# Substitutions in a nanobody directed at a Bacillaceae post-transcriptional regulator

The nanobody covered a largely helical surface of its target, a post-transcriptional regulator from Bacillaceae. Methionine, valine, isoleucine and phenylalanine side chains lay on this surface alongside polar and acidic residues from the helices and adjoining loops. All structures were predicted, and every outcome was computed from their interfaces rather than measured.

Target sequence: MEQAVSRTSRRLVEPAMRSKMEEFRLFGYEEVTEEIVWQFLQQKKWKNRKIEELKLYELVNDILAVKISEVMNFMTIEVFKNDRSKKGLEDISDLL

Starting nanobody sequence: QWQLVESGGGLVQAGGSLRLSCTASGFTYPIYAMGWYRQTAGNEREWVALIILGRMTYYADSVKGRFTISRDNAKNTVYLQMNSLKPEDTAVYYCTAYTVKSSERTHQYWGQGTPVTVSS

The two are predicted to dock like this:
């Protein structure tokens, strides 16, 4: 699962990623980083795909289609999944 | 290299208020969420509050309506305003931060803790 998108592919689609990041900034979500959006894409959009088989236009389309609501939901889930010291995980699981 | 430094703990009477602060420094990757846990002797850490992206807040049921979490992104600092304190709020309060490294999973970091004692 790690490093599903090659460094070459990341360089080729960087303009699309930068455009998406500017979109999020204009909506007031300056805290959303490129790293988080990549994690979302790799773990949700591309997790069952062989990235080497994705065409450049598919990568660009997927990046441009990312919604802030999807990223925010993903980040919330990731925080609660990784918190093994928390009691009452069932009390929070309704947010997932 | 990285640090999470809590402050603001102390002794307060029941019904009183305290404001905890935690400043993050030395992190290589952006911190997208910060929160507070607390721990009493002989027990596991208990989640208290979480703030994601400086705006989405979540609270444990035991503190809802009494505690407020906020974050100053410019100072990379999270605050916990604790009002209407009860003796059962007595604990060591730990700051925590969450980052993402280059498409890796989320990593969680902990401060050293700041003690809070609420006397009756």
């Amino acid at each position: 699962m790690e490093q599903a998108v090659s460094r070459t592919s990341r360089r080729l689609v960087e303009p699309a990623m930068r455009s998406k990041m500017e979109e999020f900034r204009l909506f007031g979500y300056e805290e959303v980083t490129e790293e988080i959006v990549w994690q979302f894409l790799q773990q949700k959009k591309w997790k069952n795909r062989k990235i080497e088989e994705l065409k450049l236009y598919e990568l660009v389309n997927d990046i441009l289609a990312v919604k802030i609501s999807e990223v925010m939901n993903f980040m919330t889930i990731e925080v609660f999944k990784n918190d093994r010291s928390k009691k009452g995980l069932e009390d929070i699981s309704d947010l997932l | 290299q990285w640090q999470l430094v809590e402050s603001g703990g102390g002794l307060v009477q029941a019904g009183g208020s305290l404001r905890l602060s935690c400043t993050a420094s030395g992190f290589t990757y952006p911190i997208y969420a910060m929160g507070w846990y607390r721990q009493t002797a002989g027990n596991e850490r208990e989640w208290v509050a979480l703030i994601i992206l400086g705006r989405m807040t979540y609270y444990a049921d035991s503190v809802k309506g009494r505690f407020t979490i906020s974050r100053d992104n410019a100072k990379n600092t999270v605050y916990l305003q604790m009002n209407s304190l009860k003796p059962e709020d007595t604990a060591v309060y730990y700051c925590t931060a969450y980052t993402v490294k280059s498409s890796e999973r989320t990593h969680q970091y902990w401060g050293q803790g700041t003690p809070v004692t609420v006397s009756s």

Residues were numbered sequentially along each chain, not by an antibody scheme. Each mutant was made from, and compared with, the best design so far, termed the incumbent.

(1) Binder threonine 106, in CDR3, was changed to histidine. The threonine had only grazed target Gln39, Glu78 and Asn82. The mutant was a comparable predicted binder, and the starting design remained the incumbent. His106 hydrogen-bonded to Gln39 and rested against Glu78, while binder Val100 lost its contact with Gln39, so gains and losses may have offset each other.

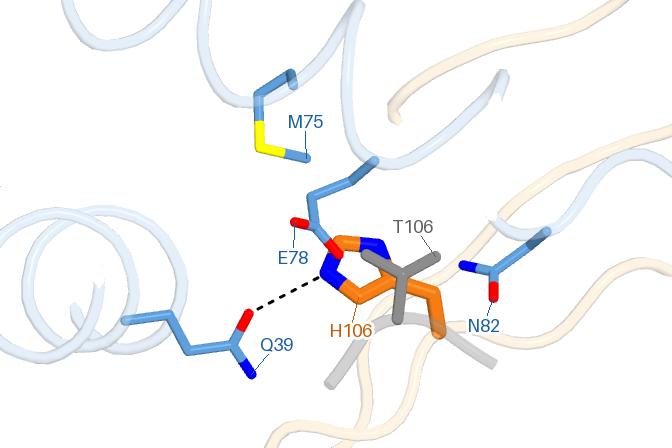
Threonine 106 (gray) to histidine (orange), with target Gln39, Met75, Glu78 and Asn82 in blue. In every panel, a dashed line is a polar contact in that particular model; a bond that most other predictions lack is treated as absent in the text.

(2) Glutamate 104 to glycine removed a CDR3 side chain in marginal contact with target Gln39. This gave a better predicted binder, which became the incumbent. Gly104 only skirted target Glu35 and Gln39, so new contacts did not explain the gain. Removing a negative charge near Glu35, or giving the loop more room to bend, may have helped.

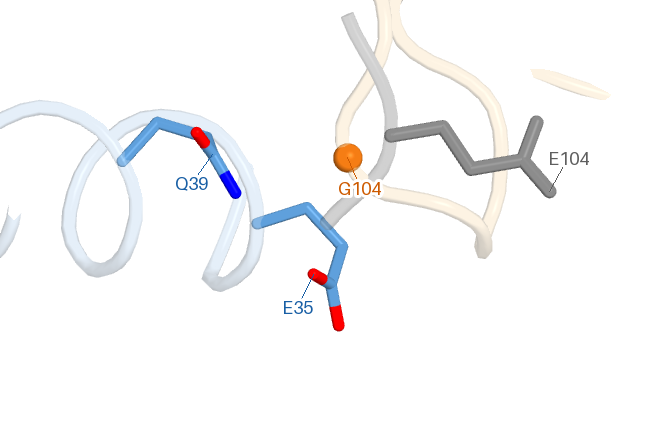
Glutamate 104 to glycine near target Glu35 and Gln39, with the old binder overlaid on the new pose.

(3) In CDR3, tyrosine 98, which lay against target Val79, was changed to arginine. The mutant was a far poorer predicted binder and was set aside. No reliable pose was obtained. A flexible, charged side chain was probably ill suited to covering the nonpolar valine in place of an aromatic ring.

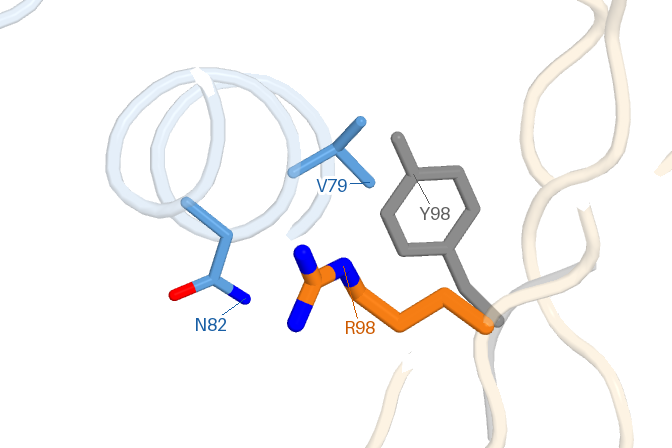
Tyrosine 98 to arginine, overlaid on the earlier pose, with target Val79 and Asn82.

(4) Threonine 106 to histidine was tried again, now in the binder carrying Gly104, where the threonine lightly touched target Glu78 and Asn82. A better predicted binder resulted and took over as incumbent. His106 again hydrogen-bonded to target Gln39 and lay against Glu78, so these contacts alone did not explain the difference from mutant 1. The glycine may have let the loop accommodate the larger side chain.

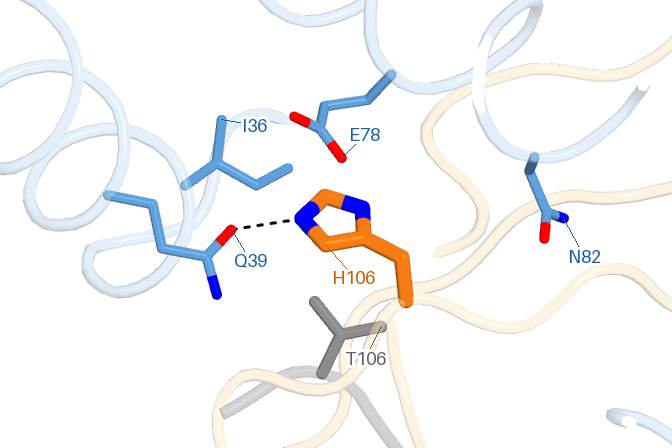
Threonine 106 to histidine, with target Ile36, Gln39, Glu78 and Asn82.

(5) Glutamine 108 to glutamate altered a CDR3 residue that brushed target Asn82 and Asp83. The mutant was a poorer predicted binder and was not kept. The new carboxylate sat close to that of Asp83, and repulsion may have added to the cost of losing the neutral amide.

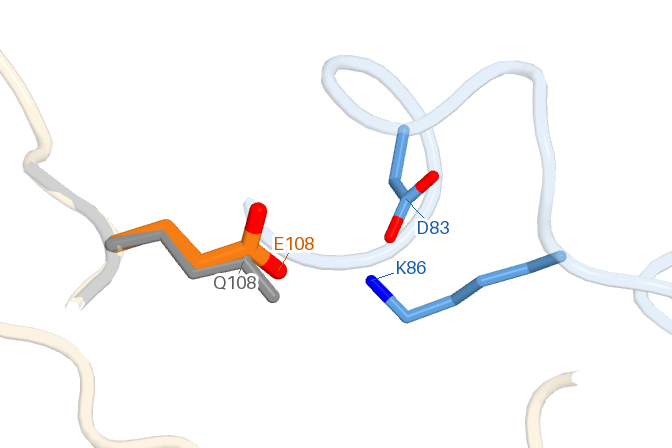
Glutamine 108 to glutamate near target Asp83 and Lys86, with the old binder overlaid on the new pose.

(6) In CDR1, isoleucine 31, which scarcely reached target Glu31, was changed to alanine. The result was a poorer predicted binder, and the incumbent stood. Alanine kept the same faint contact, and binder His106 gained packing against target Gln39, so the contacts did not account for the decline. The isoleucine may have supported the shape of its own loop.

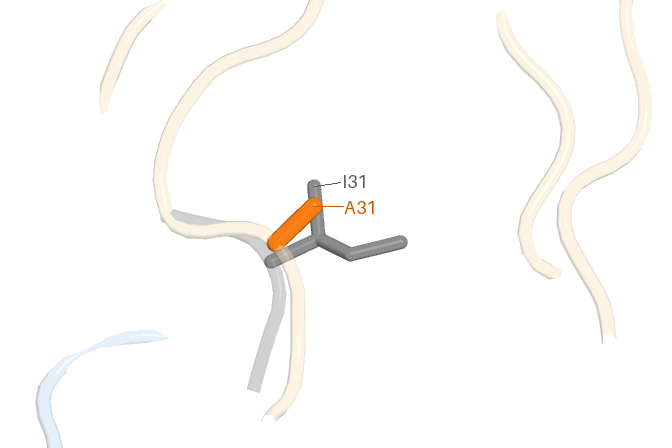
Isoleucine 31 to alanine, with no target residue near enough to be drawn.

(7) Leucine 53 to phenylalanine enlarged a CDR2 side chain nestled among target Tyr29, Glu31, Val32, Met72 and Met75. This mutant, a poorer predicted binder, was dropped. The ring kept most of those neighbors and reached target Val71 but lost Tyr29, while binder Ile52 lost Met75. The site appeared to accept a bulkier nonpolar group at some cost in fit.

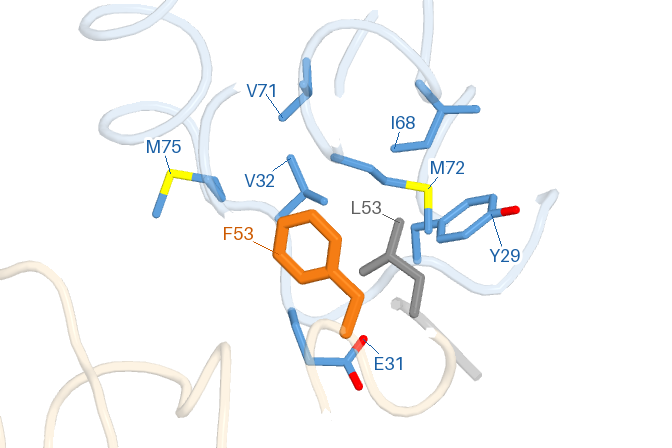
Leucine 53 to phenylalanine, with target Tyr29, Glu31, Val32, Val71, Met72 and Met75.

(8) Valine 100 of CDR3, which rested on target Ile36, was changed to lysine. The substitution produced a much poorer predicted binder and was rejected. The complex could not be modelled with confidence. Lysine presumably put too much length and charge into a compact hydrophobic contact, despite the acidic target residues nearby.

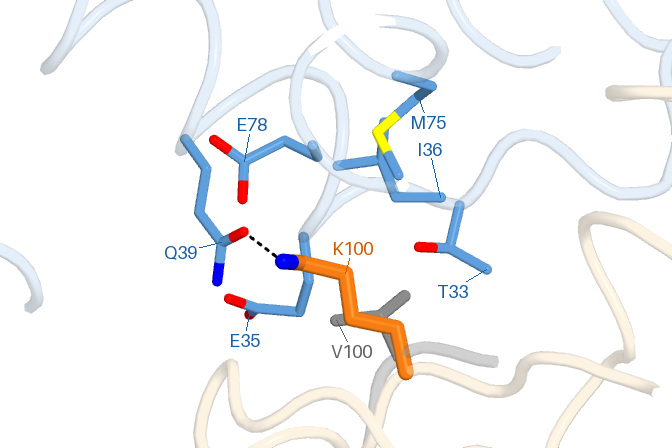
Valine 100 to lysine, with target Thr33, Glu35, Ile36, Gln39, Met75 and Glu78.

(9) Binder glycine 104, whose backbone hydrogen-bonded to target Gln39 in the incumbent, was changed to valine. The mutant was a far poorer predicted binder, so glycine stayed. Val104 made only a glancing contact with Gln39, without the hydrogen bond, and binder Val100 came away from target Ile36. Together with mutant 2, this suggested that the loop sat best with no side chain here, charged or nonpolar.

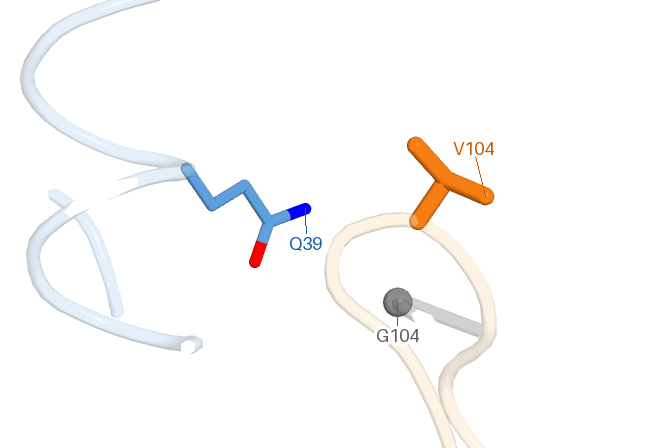
Glycine 104 to valine, with target Gln39.

(10) Leucine 53 to glutamate placed an acid where the binder had contacted target Tyr29, Glu31, Val32, Met72 and Met75. A far poorer predicted binder resulted, and leucine was retained. No dependable pose emerged. Burying a carboxylate among nonpolar side chains, and beside Glu31, was probably costly.

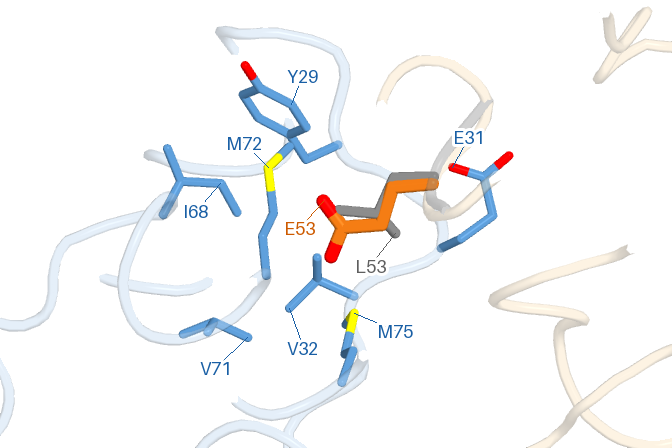
Leucine 53 to glutamate, overlaid on the earlier pose, with target Tyr29, Glu31, Val32, Met72 and Met75.

(11) Binder glutamine 108, at the edge of contact with target Asn82 and Asp83, was changed to proline. The mutant was a poorer predicted binder and went no further. Proline made no persistent contact with the target. Since glutamate had also fallen short, the glutamine's light polar contact may have been useful, although proline could also have strained the backbone.

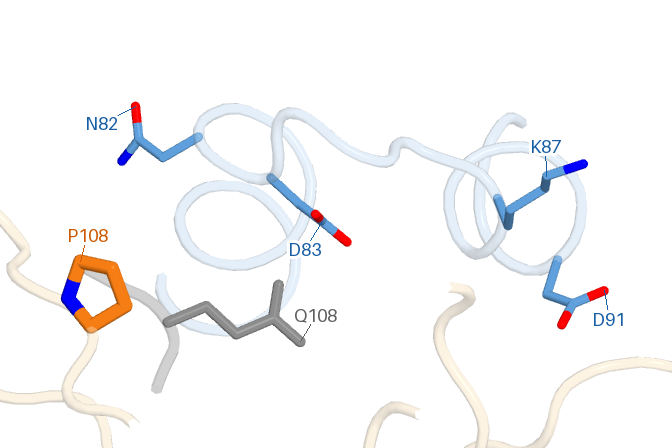
Glutamine 108 to proline, with target Asn82, Asp83, Lys87 and Asp91.

(12) Leucine 53 to asparagine put a neutral amide at the binder position surrounded by target Tyr29, Glu31, Val32, Met72 and Met75. It yielded a much poorer predicted binder and was discarded. The nanobody could not be placed reliably. Because asparagine is uncharged and near leucine in size, lost hydrophobic packing was the likeliest cause shared with the glutamate mutant.

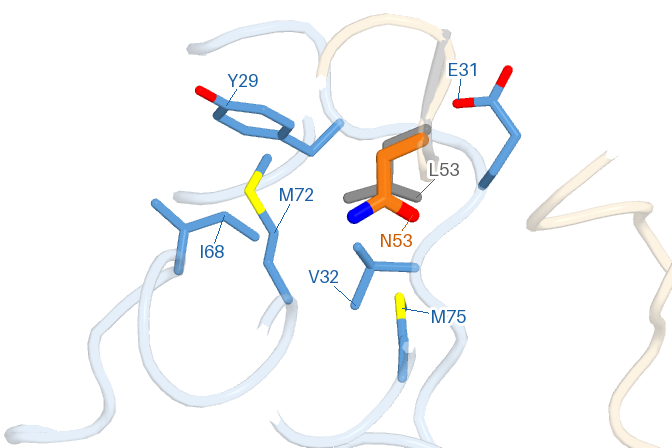
Leucine 53 to asparagine, overlaid on the earlier pose, with target Tyr29, Glu31, Val32, Met72 and Met75.

(13) In CDR2, tyrosine 58, which lay against target Thr76 and hydrogen-bonded to it, was changed to histidine. The mutant was a far better predicted binder and became the incumbent. His58 preserved both interactions and also contacted target Ile92. Elsewhere, binder Ile52 reached target Met72, binder Leu53 reached target Ile68, and binder Arg71 formed a salt bridge with target Glu31. The smaller ring may have allowed CDR2 to seat more closely.

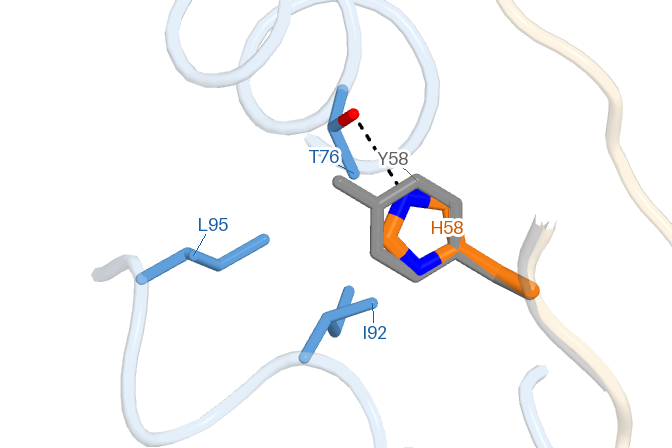
Tyrosine 58 to histidine near target Thr76, Ile92 and Leu95, with the old binder overlaid on the new pose.

(14) Isoleucine 52 to methionine altered a CDR2 residue pressed against target Met72 and Met75. The result was a far poorer predicted binder, leaving the incumbent in place. Its pose was uncertain. Hydrophobicity alone seemed insufficient here, and the shorter, branched isoleucine may have supplied a shape that flexible methionine could not.

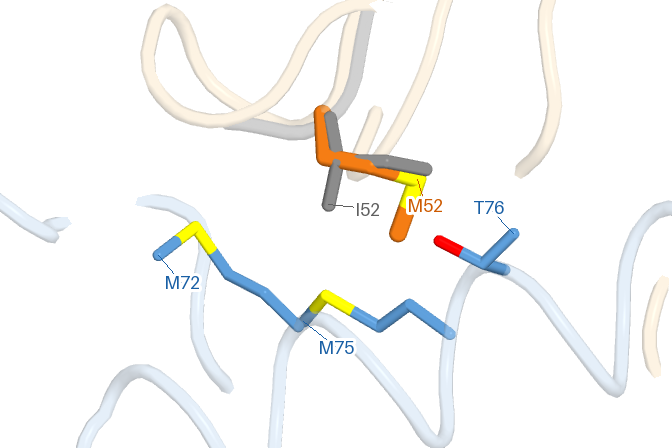
Isoleucine 52 to methionine, overlaid on the earlier pose, with target Met72, Met75 and Thr76.

(15) Binder histidine 106, which contacted target Ile36 and Glu78 and hydrogen-bonded to Gln39, was changed to asparagine. This mutant was a much poorer predicted binder and was not adopted. Asn106 formed a hydrogen bond to Glu78, which apparently could not make up for the ring's packing and the bond to Gln39.

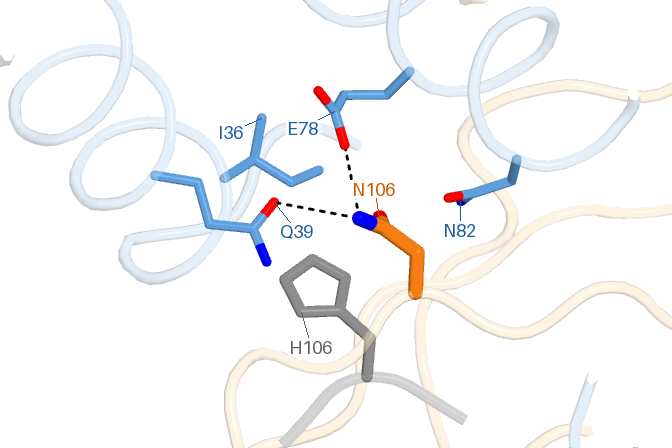
Histidine 106 to asparagine, with target Ile36, Gln39, Glu78 and Asn82.

(16) Arginine 55 to asparagine shortened a CDR2 side chain that lay along target Tyr29 and hydrogen-bonded to it. The mutant was a far poorer predicted binder, so arginine was kept. Asn55 had no lasting target contact, and the salt bridge from binder Arg71 to target Glu31 also disappeared. Arginine's reach, and perhaps its charge, probably helped hold this target loop.

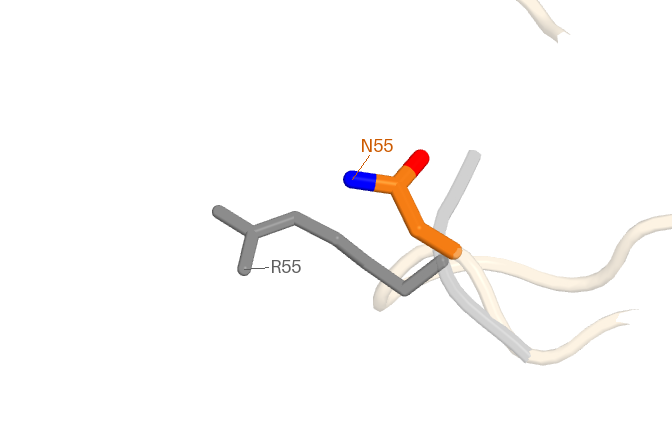
Arginine 55 to asparagine, with the old binder overlaid on the new pose and no target residue near enough to be drawn.

(17) Histidine 106 to threonine restored the binder's starting residue in place of the ring that engaged target Ile36, Gln39 and Glu78. A far poorer predicted binder resulted, and histidine remained. Thr106 only grazed Glu78, and the backbone of binder Gly104 lost its hydrogen bond to Gln39. This supported the inference that positions 104 and 106 worked together.

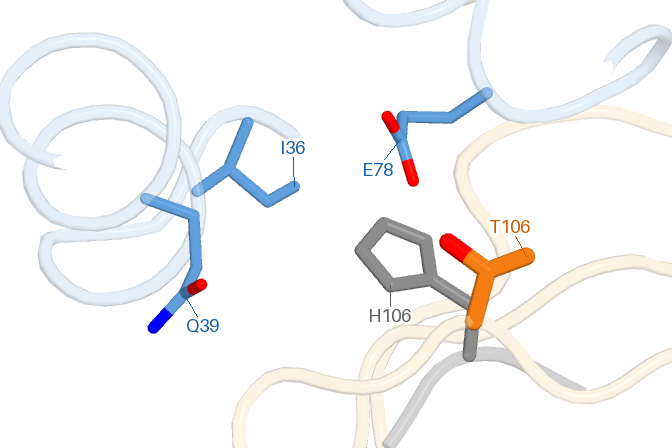
Histidine 106 to threonine, with target Ile36, Gln39 and Glu78.

The best design overall was mutant 13, which combined glutamate 104 to glycine, threonine 106 to histidine and tyrosine 58 to histidine. It was a far better predicted binder than the starting design, and its interface was modelled with confidence.

Final nanobody sequence: QWQLVESGGGLVQAGGSLRLSCTASGFTYPIYAMGWYRQTAGNEREWVALIILGRMTHYADSVKGRFTISRDNAKNTVYLQMNSLKPEDTAVYYCTAYTVKSSGRHHQYWGQGTPVTVSS

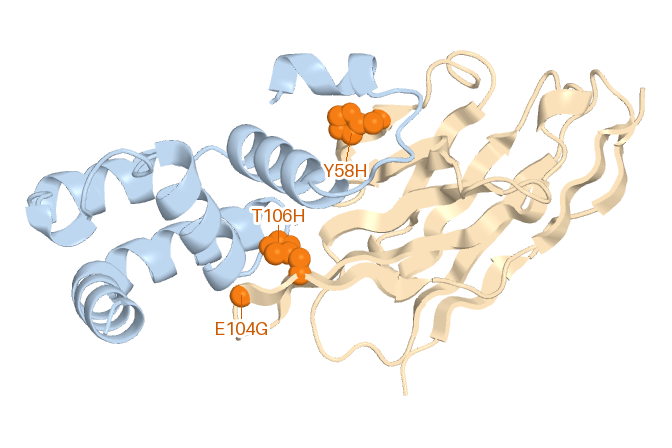
The final complex, with the target pale blue, the binder pale orange and side chains that differ from the start as orange spheres.

Overall, the predictions favored a binder with branched aliphatic side chains, Ile52 and Leu53, against target Met72 and Met75. Beside them in CDR2, they favored the long Arg55 at target Tyr29 and a compact hydrogen-bonding ring, His58, at target Thr76 and Ile92. In CDR3, they favored aromatic Tyr98 on target Val79, small nonpolar Val100 on target Ile36, and Gly104 paired with His106, both hydrogen-bonded to target Gln39. Binder Tyr32, Tyr37, Trp47 and Leu50 also lined the interface but were not varied.

The predictions weighed heavily against charged or polar replacements at the binder's hydrophobic positions 53, 98 and 100, methionine at 52, valine at 104, and shorter side chains at 55 and 106. Smaller penalties accompanied phenylalanine at 53, alanine at 31, and glutamate or proline at 108, so even residues at the margin of the interface appeared worth preserving.